# Edits to a minibinder against a DUF424 domain-containing protein

The target is a DUF424 domain-containing protein from unclassified Candidatus Micrarchaeota.

Target sequence: MYAKLHEKDYKGFKRRVVAVCDAKLLGKIFESNGHVLDLKAYRSFYEGERVTVTRLGEMLEGIENVNLIGEKSIEAASKHIKVSLEKARIIGGVPHLQYYKL

Starting binder sequence: MEVEFDLEKAIVTIGDEEISLSDLILEDYLEEEFSTTKYFISSDGSLEVLVDILRPTPDDVIVYVFVRFDGYIYLFVFENGKNIYVAKFKQ

Predicted complex (target, then binder):
């Protein structure tokens, strides 16, 4: 799977987002019920570093916001944060989950 | 003193006072591949609002609204218009 850290630090306002995606889904477009998951146009948002489950856990340390696409990505993240496939929205057969730490 | 933000109306509320972002100075505007950032400041510098609009997919928009006021930073996160997270930090 791939993971990419997106950071903004502007005048002391800080936010970090980790985007995680199953490698096999990158470059593809999924659509159902008027919703689109365009991993061709949005490839570079998710395609950062190739990661293992352990490396993903390191990247998620102190991260409040995680965007997850794909069964493998959600299952791997579930080892480190409180997410599950049953909470994911399905678009074209692909689970998508937006997680914000409470 | 409570700080609230209404995304649809673009209003920050401080106690009983409602302040529209249109009444603040748009001091900076940043356009990036997956995000748009706008920085607003009051004329006396006492109120700052940063709006960061992130698009992870074509159908999802996540808006981060940061308010700096009276030594605190208030964060409001909206997913497709719905407030999903609120936090307050001392800074």
């Amino acid at each position: 799977m791939y993971a990419k850290l997106h950071e903004k630090d502007y005048k002391g306002f800080k936010r970090r987002v980790v985007a995680v995606c199953d490698a096999k889904l990158l470059g593809k477009i999924f659509e159902s019920n008027g919703h689109v998951l365009d991993l061709k146009a949005y490839r570079s948002f998710y395609e950062g570093e190739r990661v293992t489950v352990t490396r993903l856990g390191e990247m998620l340390e102190g991260i409040e916001n995680v965007n997850l696409i794909g069964e493998k990505s959600i299952e791997a993240a579930s080892k480190h944060i409180k997410v599950s496939l049953e909470k994911a929205r399905i678009i074209g057969g692909v689970p998508h989950l937006q997680y914000y730490k409470l | 003193m409570e700080v609230e933000f209404d995304l649809e109306k673009a209003i920050v509320t401080i106690g009983d006072e409602e302040i529209s972002l249109s009444d603040l100075i748009l001091e900076d505007y940043l356009e990036e591949e997956f995000s748009t950032t706008k920085y607003f400041i009051s004329s006396d510098g006492s109120l700052e609002v940063l709006v960061d609009i992130l698009r992870p997919t074509p159908d999802d928009v996540i808006v981060y609204v940061f308010v700096r006021f009276d030594g605190y930073i208030y964060l409001f996160v909206f997913e497709n218009g719905k407030n999903i997270y609120v936090a307050k930090f001392k800074q």

All complexes described here are computed models, and the binding outcomes drawn from them are predictions rather than measurements.

## Trial 1: F66V

In our computational screen, F66V is predicted to weaken binding. Binder F66 lies against target F13 and K14, whereas valine reaches only F13. Binder R68 and I73 also lose contact with F13, suggesting that the larger side chain helps organize this patch. A new salt bridge from binder D28 to target K11 does not appear to compensate.

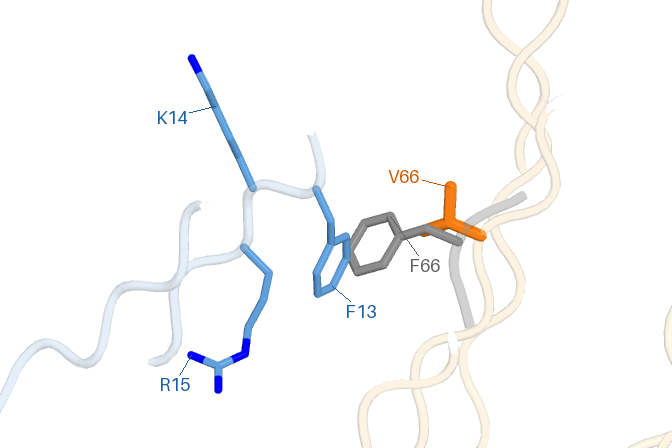
F66V beside target F13, K14 and R15, with the old side chain in gray, the new one in orange and target residues in blue. Throughout, dashed lines are the polar contacts of just the one model drawn; the text goes by what most predictions agree on, which may be fewer bonds.

## Trial 2: L30F

The predicted effect of L30F is probably a wash. Leucine and phenylalanine both rest against target Y10, and the ring finds no additional partner. The starting design remains the running best.

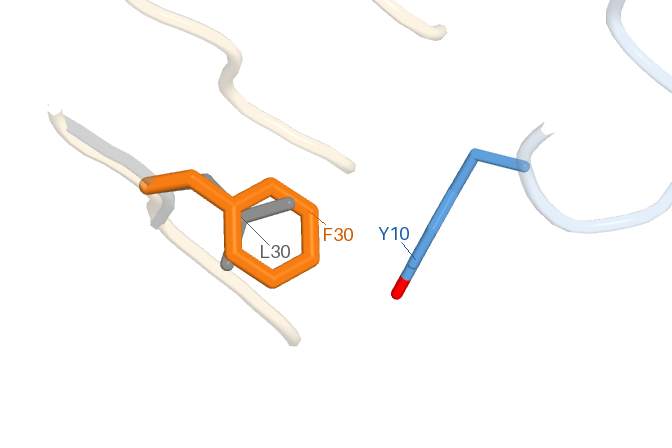
L30F beside target Y10.

## Trial 3: F66I

Set against the running best, the F66I variant is a weaker predicted binder. Like valine, isoleucine keeps target F13 but loses K14, and the surrounding contacts shift in the same way. One more carbon apparently cannot replace the reach and flat face of the ring.

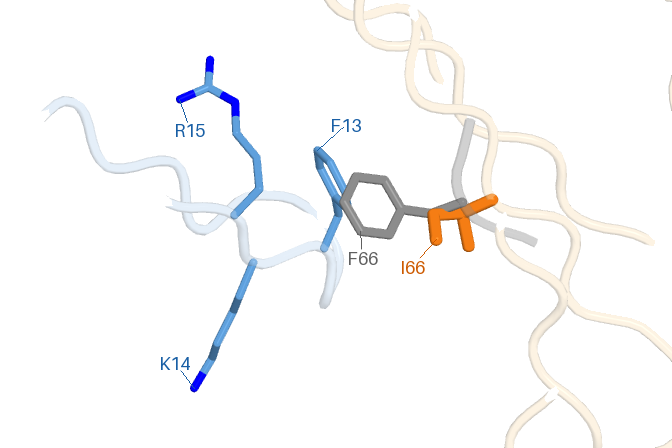
F66I with target F13, K14 and R15.

## Trial 4: L30I

L30I is predicted to strengthen binding and is carried forward. The side chain touches target Y10 before and after, so the contacts do not explain the gain. One possibility is that β-branched isoleucine suits this strand better than leucine or phenylalanine.

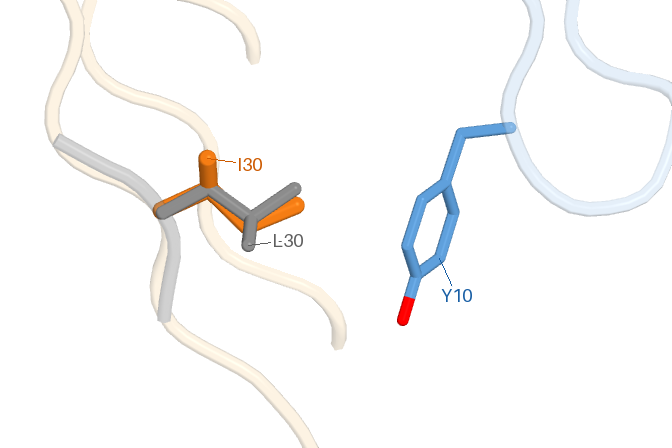
L30I next to target Y10.

## Trial 5: T57W

For T57W, the models point to a large impairment. Threonine in this binder loop sits against target L37, which tryptophan gives up for Y42, N67 and H96. Binder P56 loses its backbone hydrogen bond to target Y46, and binder P58 and D59 lose target D38 and H35, respectively. The bulky indole probably displaces the loop.

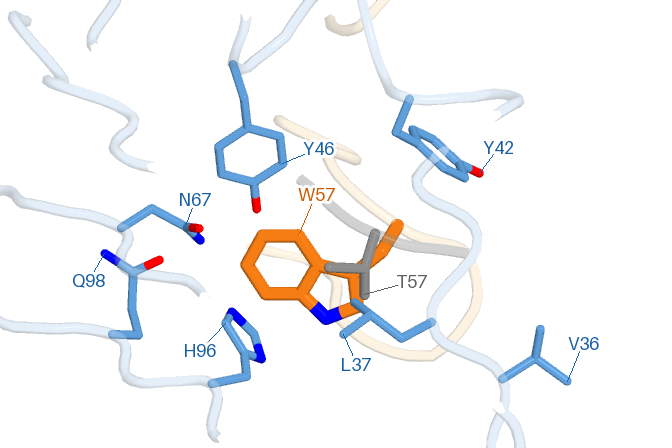
T57W among target L37, Y42, Y46, N67 and H96.

## Trial 6: F34Y

The F34Y variant is expected to bind more weakly than the running best. Binder F34, in a loop, nestles against target Y42, S44 and F45. Tyrosine adds hydrogen bonds to target S44 and the A41 backbone, but binder P56 loses its bond to target Y46, and binder D60 its salt bridge to target R89. Accommodating the hydroxyl may cost more than the new bonds return.

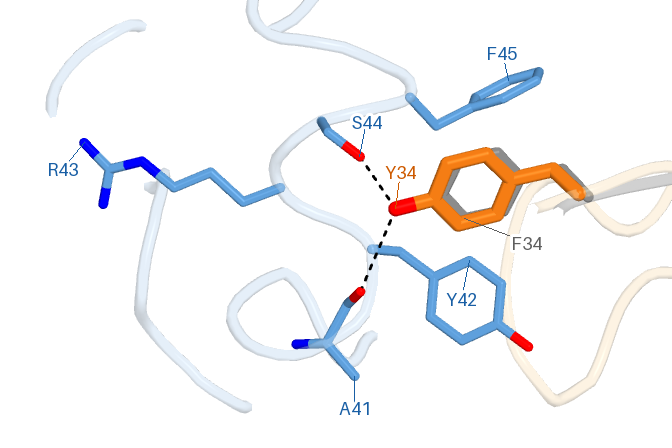
F34Y with target A41, Y42, S44 and F45.

## Trial 7: T37E

In our screen, T37E is predicted to weaken binding greatly. Threonine's hydrogen bond to target K8 gives way to a salt bridge, while the bond from binder P56 to target Y46 disappears. Glutamate is longer, costlier to desolvate and less suited to a strand, which may outweigh the charge pairing.

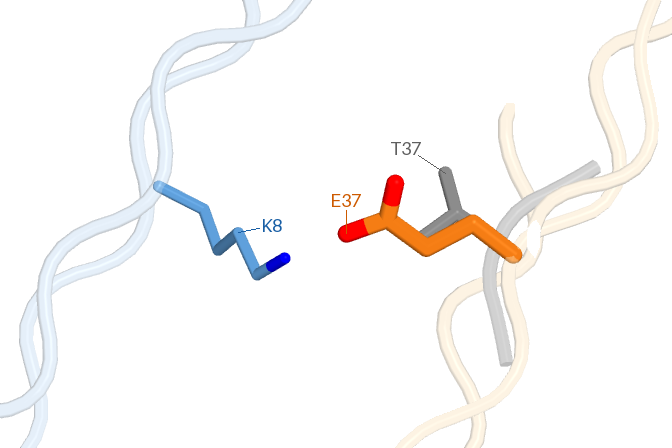
T37E beside target K8.

## Trial 8: R68Q

A probable impairment is the prediction for R68Q. Both side chains touch target F13, but only arginine hydrogen bonds to the backbone of target K11, which glutamine may be too short to reach. Binder F66 also loses a contact with target R15 that is present in the running best.

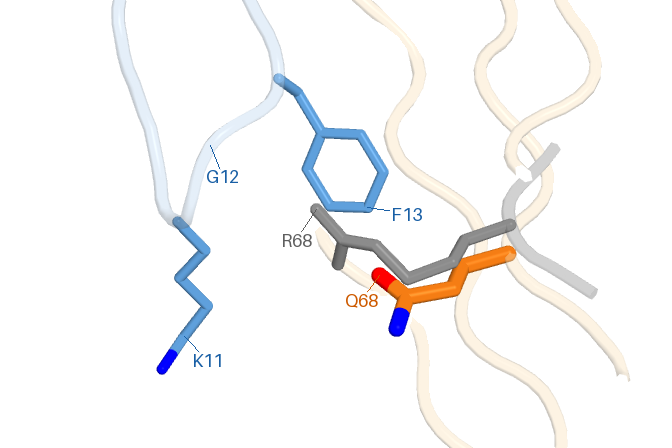
R68Q with target K11, G12 and F13.

## Trial 9: Y64S

Compared with the running best, Y64S gives a weaker modelled binder. Tyrosine extends from its strand to lie against target R15 and hydrogen bond to target N65. Serine makes no lasting target contact, and binder F66 loses R15 too, suggesting that the two rings hold that arginine together.

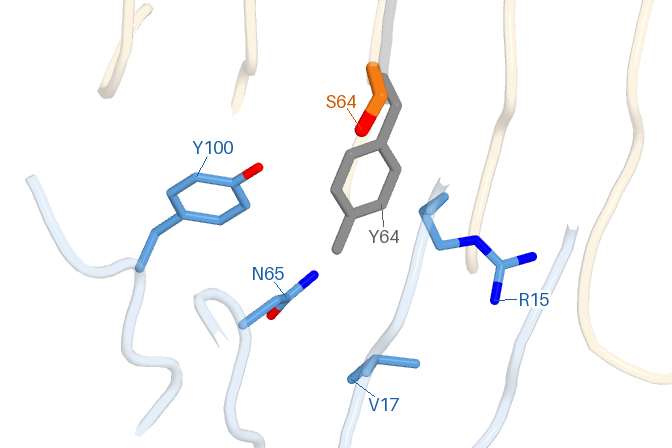
Y64S with target R15, V17, N65 and Y100.

## Trial 10: I62L

I62L is predicted to weaken binding. Either isomer touches target Q98, but the adjoining loop changes partners. Binder P56 and D60 gain contacts with target N67 while losing their respective bonds to target Y46 and R89. Branching at this strand position may help set the loop's placement.

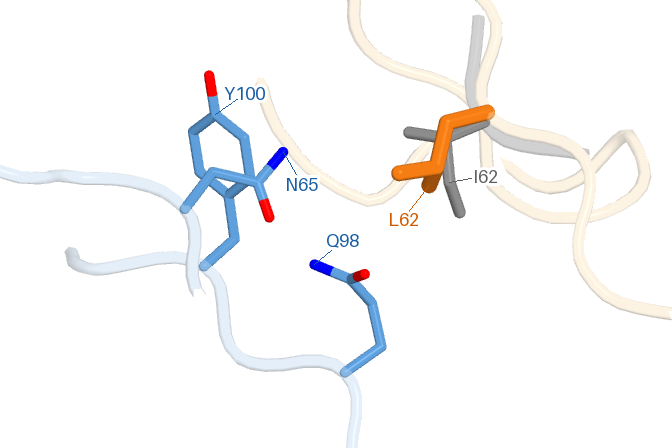
I62L with target N65, Q98 and Y100.

## Trial 11: P58L

For P58L, the computed outcome is a likely impairment. Proline touches target D38 and Y42, and leucine keeps Y42 but trades D38 for V36. The bond from binder P56 to target Y46 is again lost, consistent with proline's rigidity supporting the loop's shape.

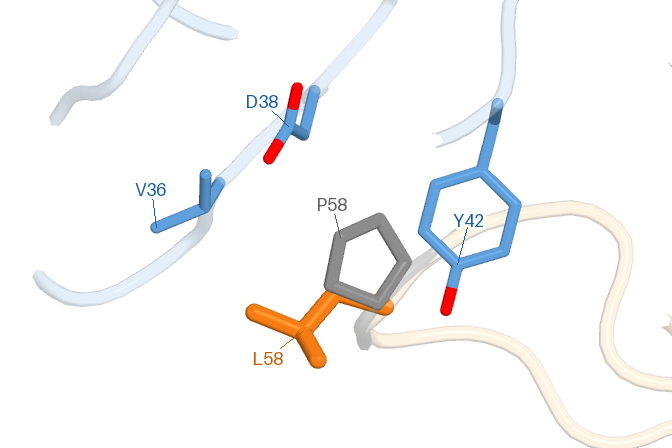
P58L near target V36, D38 and Y42.

## Trial 12: E79Q

The E79Q variant is a weaker predicted binder than the running best. Glutamine preserves the contact with target Q98, although binder P56 loses its bond to target Y46. The negative charge may matter, but the local contacts do not show why.

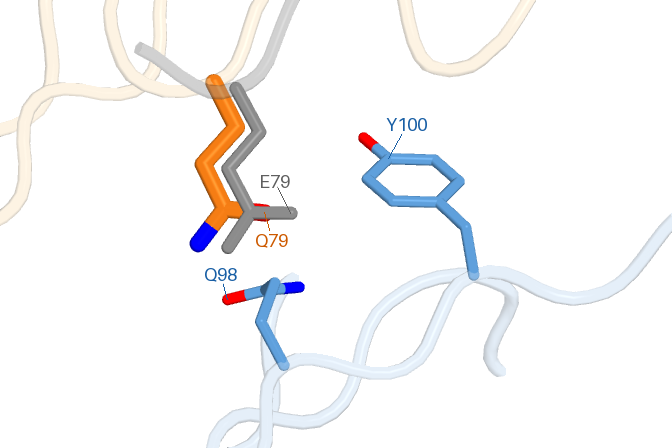
E79Q beside target Q98 and Y100.

## Trial 13: Y85R

In our screen, Y85R is predicted to strengthen binding, and it joins L30I in the running best. Tyrosine leans on target L102, whereas arginine lies against target Y100 and forms a salt bridge with target E64. Its long chain and charged tip plausibly suit this mixed aromatic and acidic surface. Elsewhere, binder P56 gains target N67 and binder P58 loses target D38.

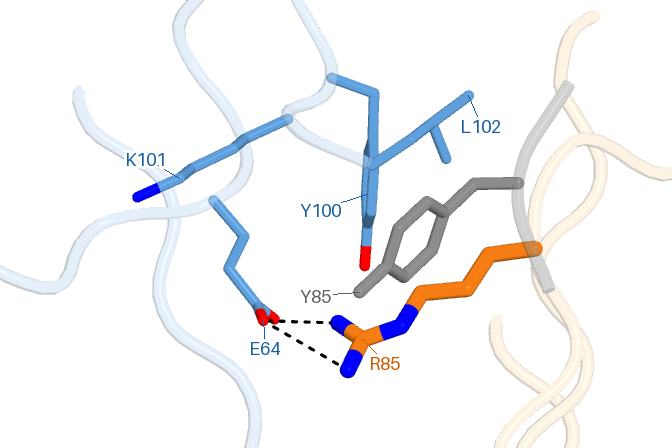
Y85R with target E64, Y100, K101 and L102.

## Trial 14: T57S

The models indicate a probable impairment from T57S. Serine loses target L37 and only grazes Y42 and H96, although binder R55 gains a backbone hydrogen bond to target Y42. Together with T57W, this suggests a closely fitted site that needs threonine's methyl group but cannot accommodate a large ring.

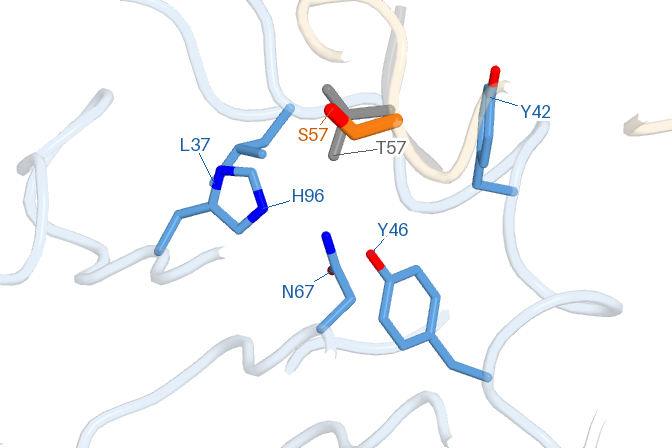
T57S among target L37, Y42, Y46, N67 and H96.

## Trial 15: F66Y

Set against the running best, the F66Y variant is expected to bind more weakly. Tyrosine keeps target F13 and hydrogen bonds to the K14 backbone, but gives up phenylalanine's packing against K14 and R15. An aromatic ring alone thus seems insufficient, perhaps because the hydroxyl repositions it.

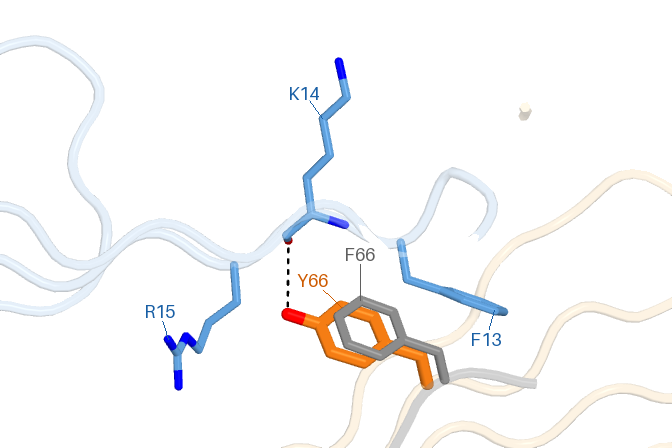
F66Y beside target F13, K14 and R15.

## Trial 16: I84V

For I84V, the prediction is a probable improvement, and the edit is kept. Valine retains isoleucine's contact with target Y100. Binder E79, R85 and P58 gain packing against target Y100, E64 and D38, respectively, while binder P56 and I62 lose target N67 and Q98. The smaller side chain may let its neighbors settle more favorably.

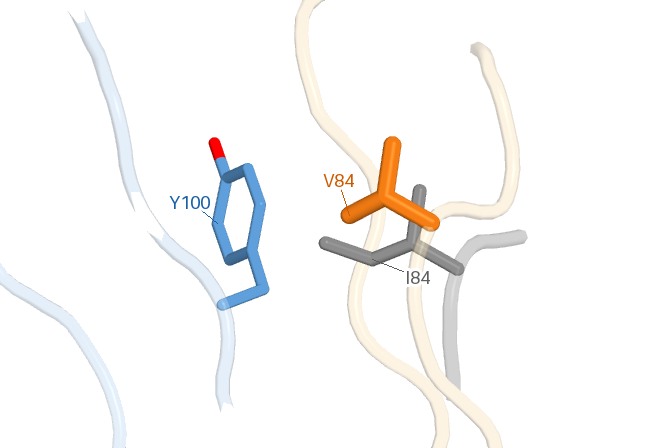
I84V next to target Y100.

## The design with L30I, V84 and R85

The overall best design combines L30I, Y85R and I84V. It is predicted to bind far better than the starting design, and its interface is modelled with confidence.

Final binder sequence: MEVEFDLEKAIVTIGDEEISLSDLILEDYIEEEFSTTKYFISSDGSLEVLVDILRPTPDDVIVYVFVRFDGYIYLFVFENGKNVRVAKFKQ

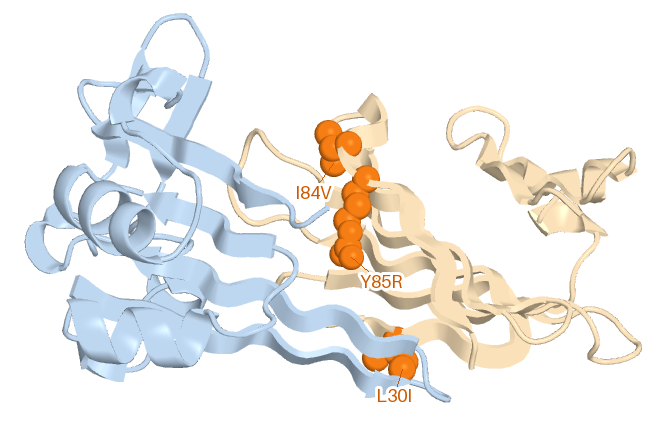
The whole final complex, with the target in pale blue, the binder in pale orange and side chains that differ from the start as orange spheres.

## What the target wants from a binder

The predictions favor strands that present hydrophobic side chains to target Y10 and F13, including binder I30, Y39, L50 and F66. Phenylalanine at position 66 also covers target K14 and R15, and fares better than valine, isoleucine or tyrosine. Nearby, binder Y64 and R68 supply the reach to hydrogen bond with target N65 and the K11 backbone, while compact T37 is preferred to glutamate opposite target K8.

Around target Y42 and F45, the models favor phenylalanine at binder position 34 and an undisturbed loop from P56 to D60, with threonine at 57, proline at 58 and isoleucine just beyond at 62. Many of the edits predicted to weaken binding break this loop's backbone hydrogen bond to target Y46.

Near target Y100, the preferred binder residues are glutamate at 79, a small branched valine at 84 and arginine at 85. In the final model, that arginine lies against target E64 and K101 and hydrogen bonds to the K101 backbone.

The predictions argue against bulk at binder position 57 and against shortening the side chains at 57, 64, 66 or 68. They also disfavor gaining a polar bond at the expense of existing contacts, as with F34Y, T37E and F66Y.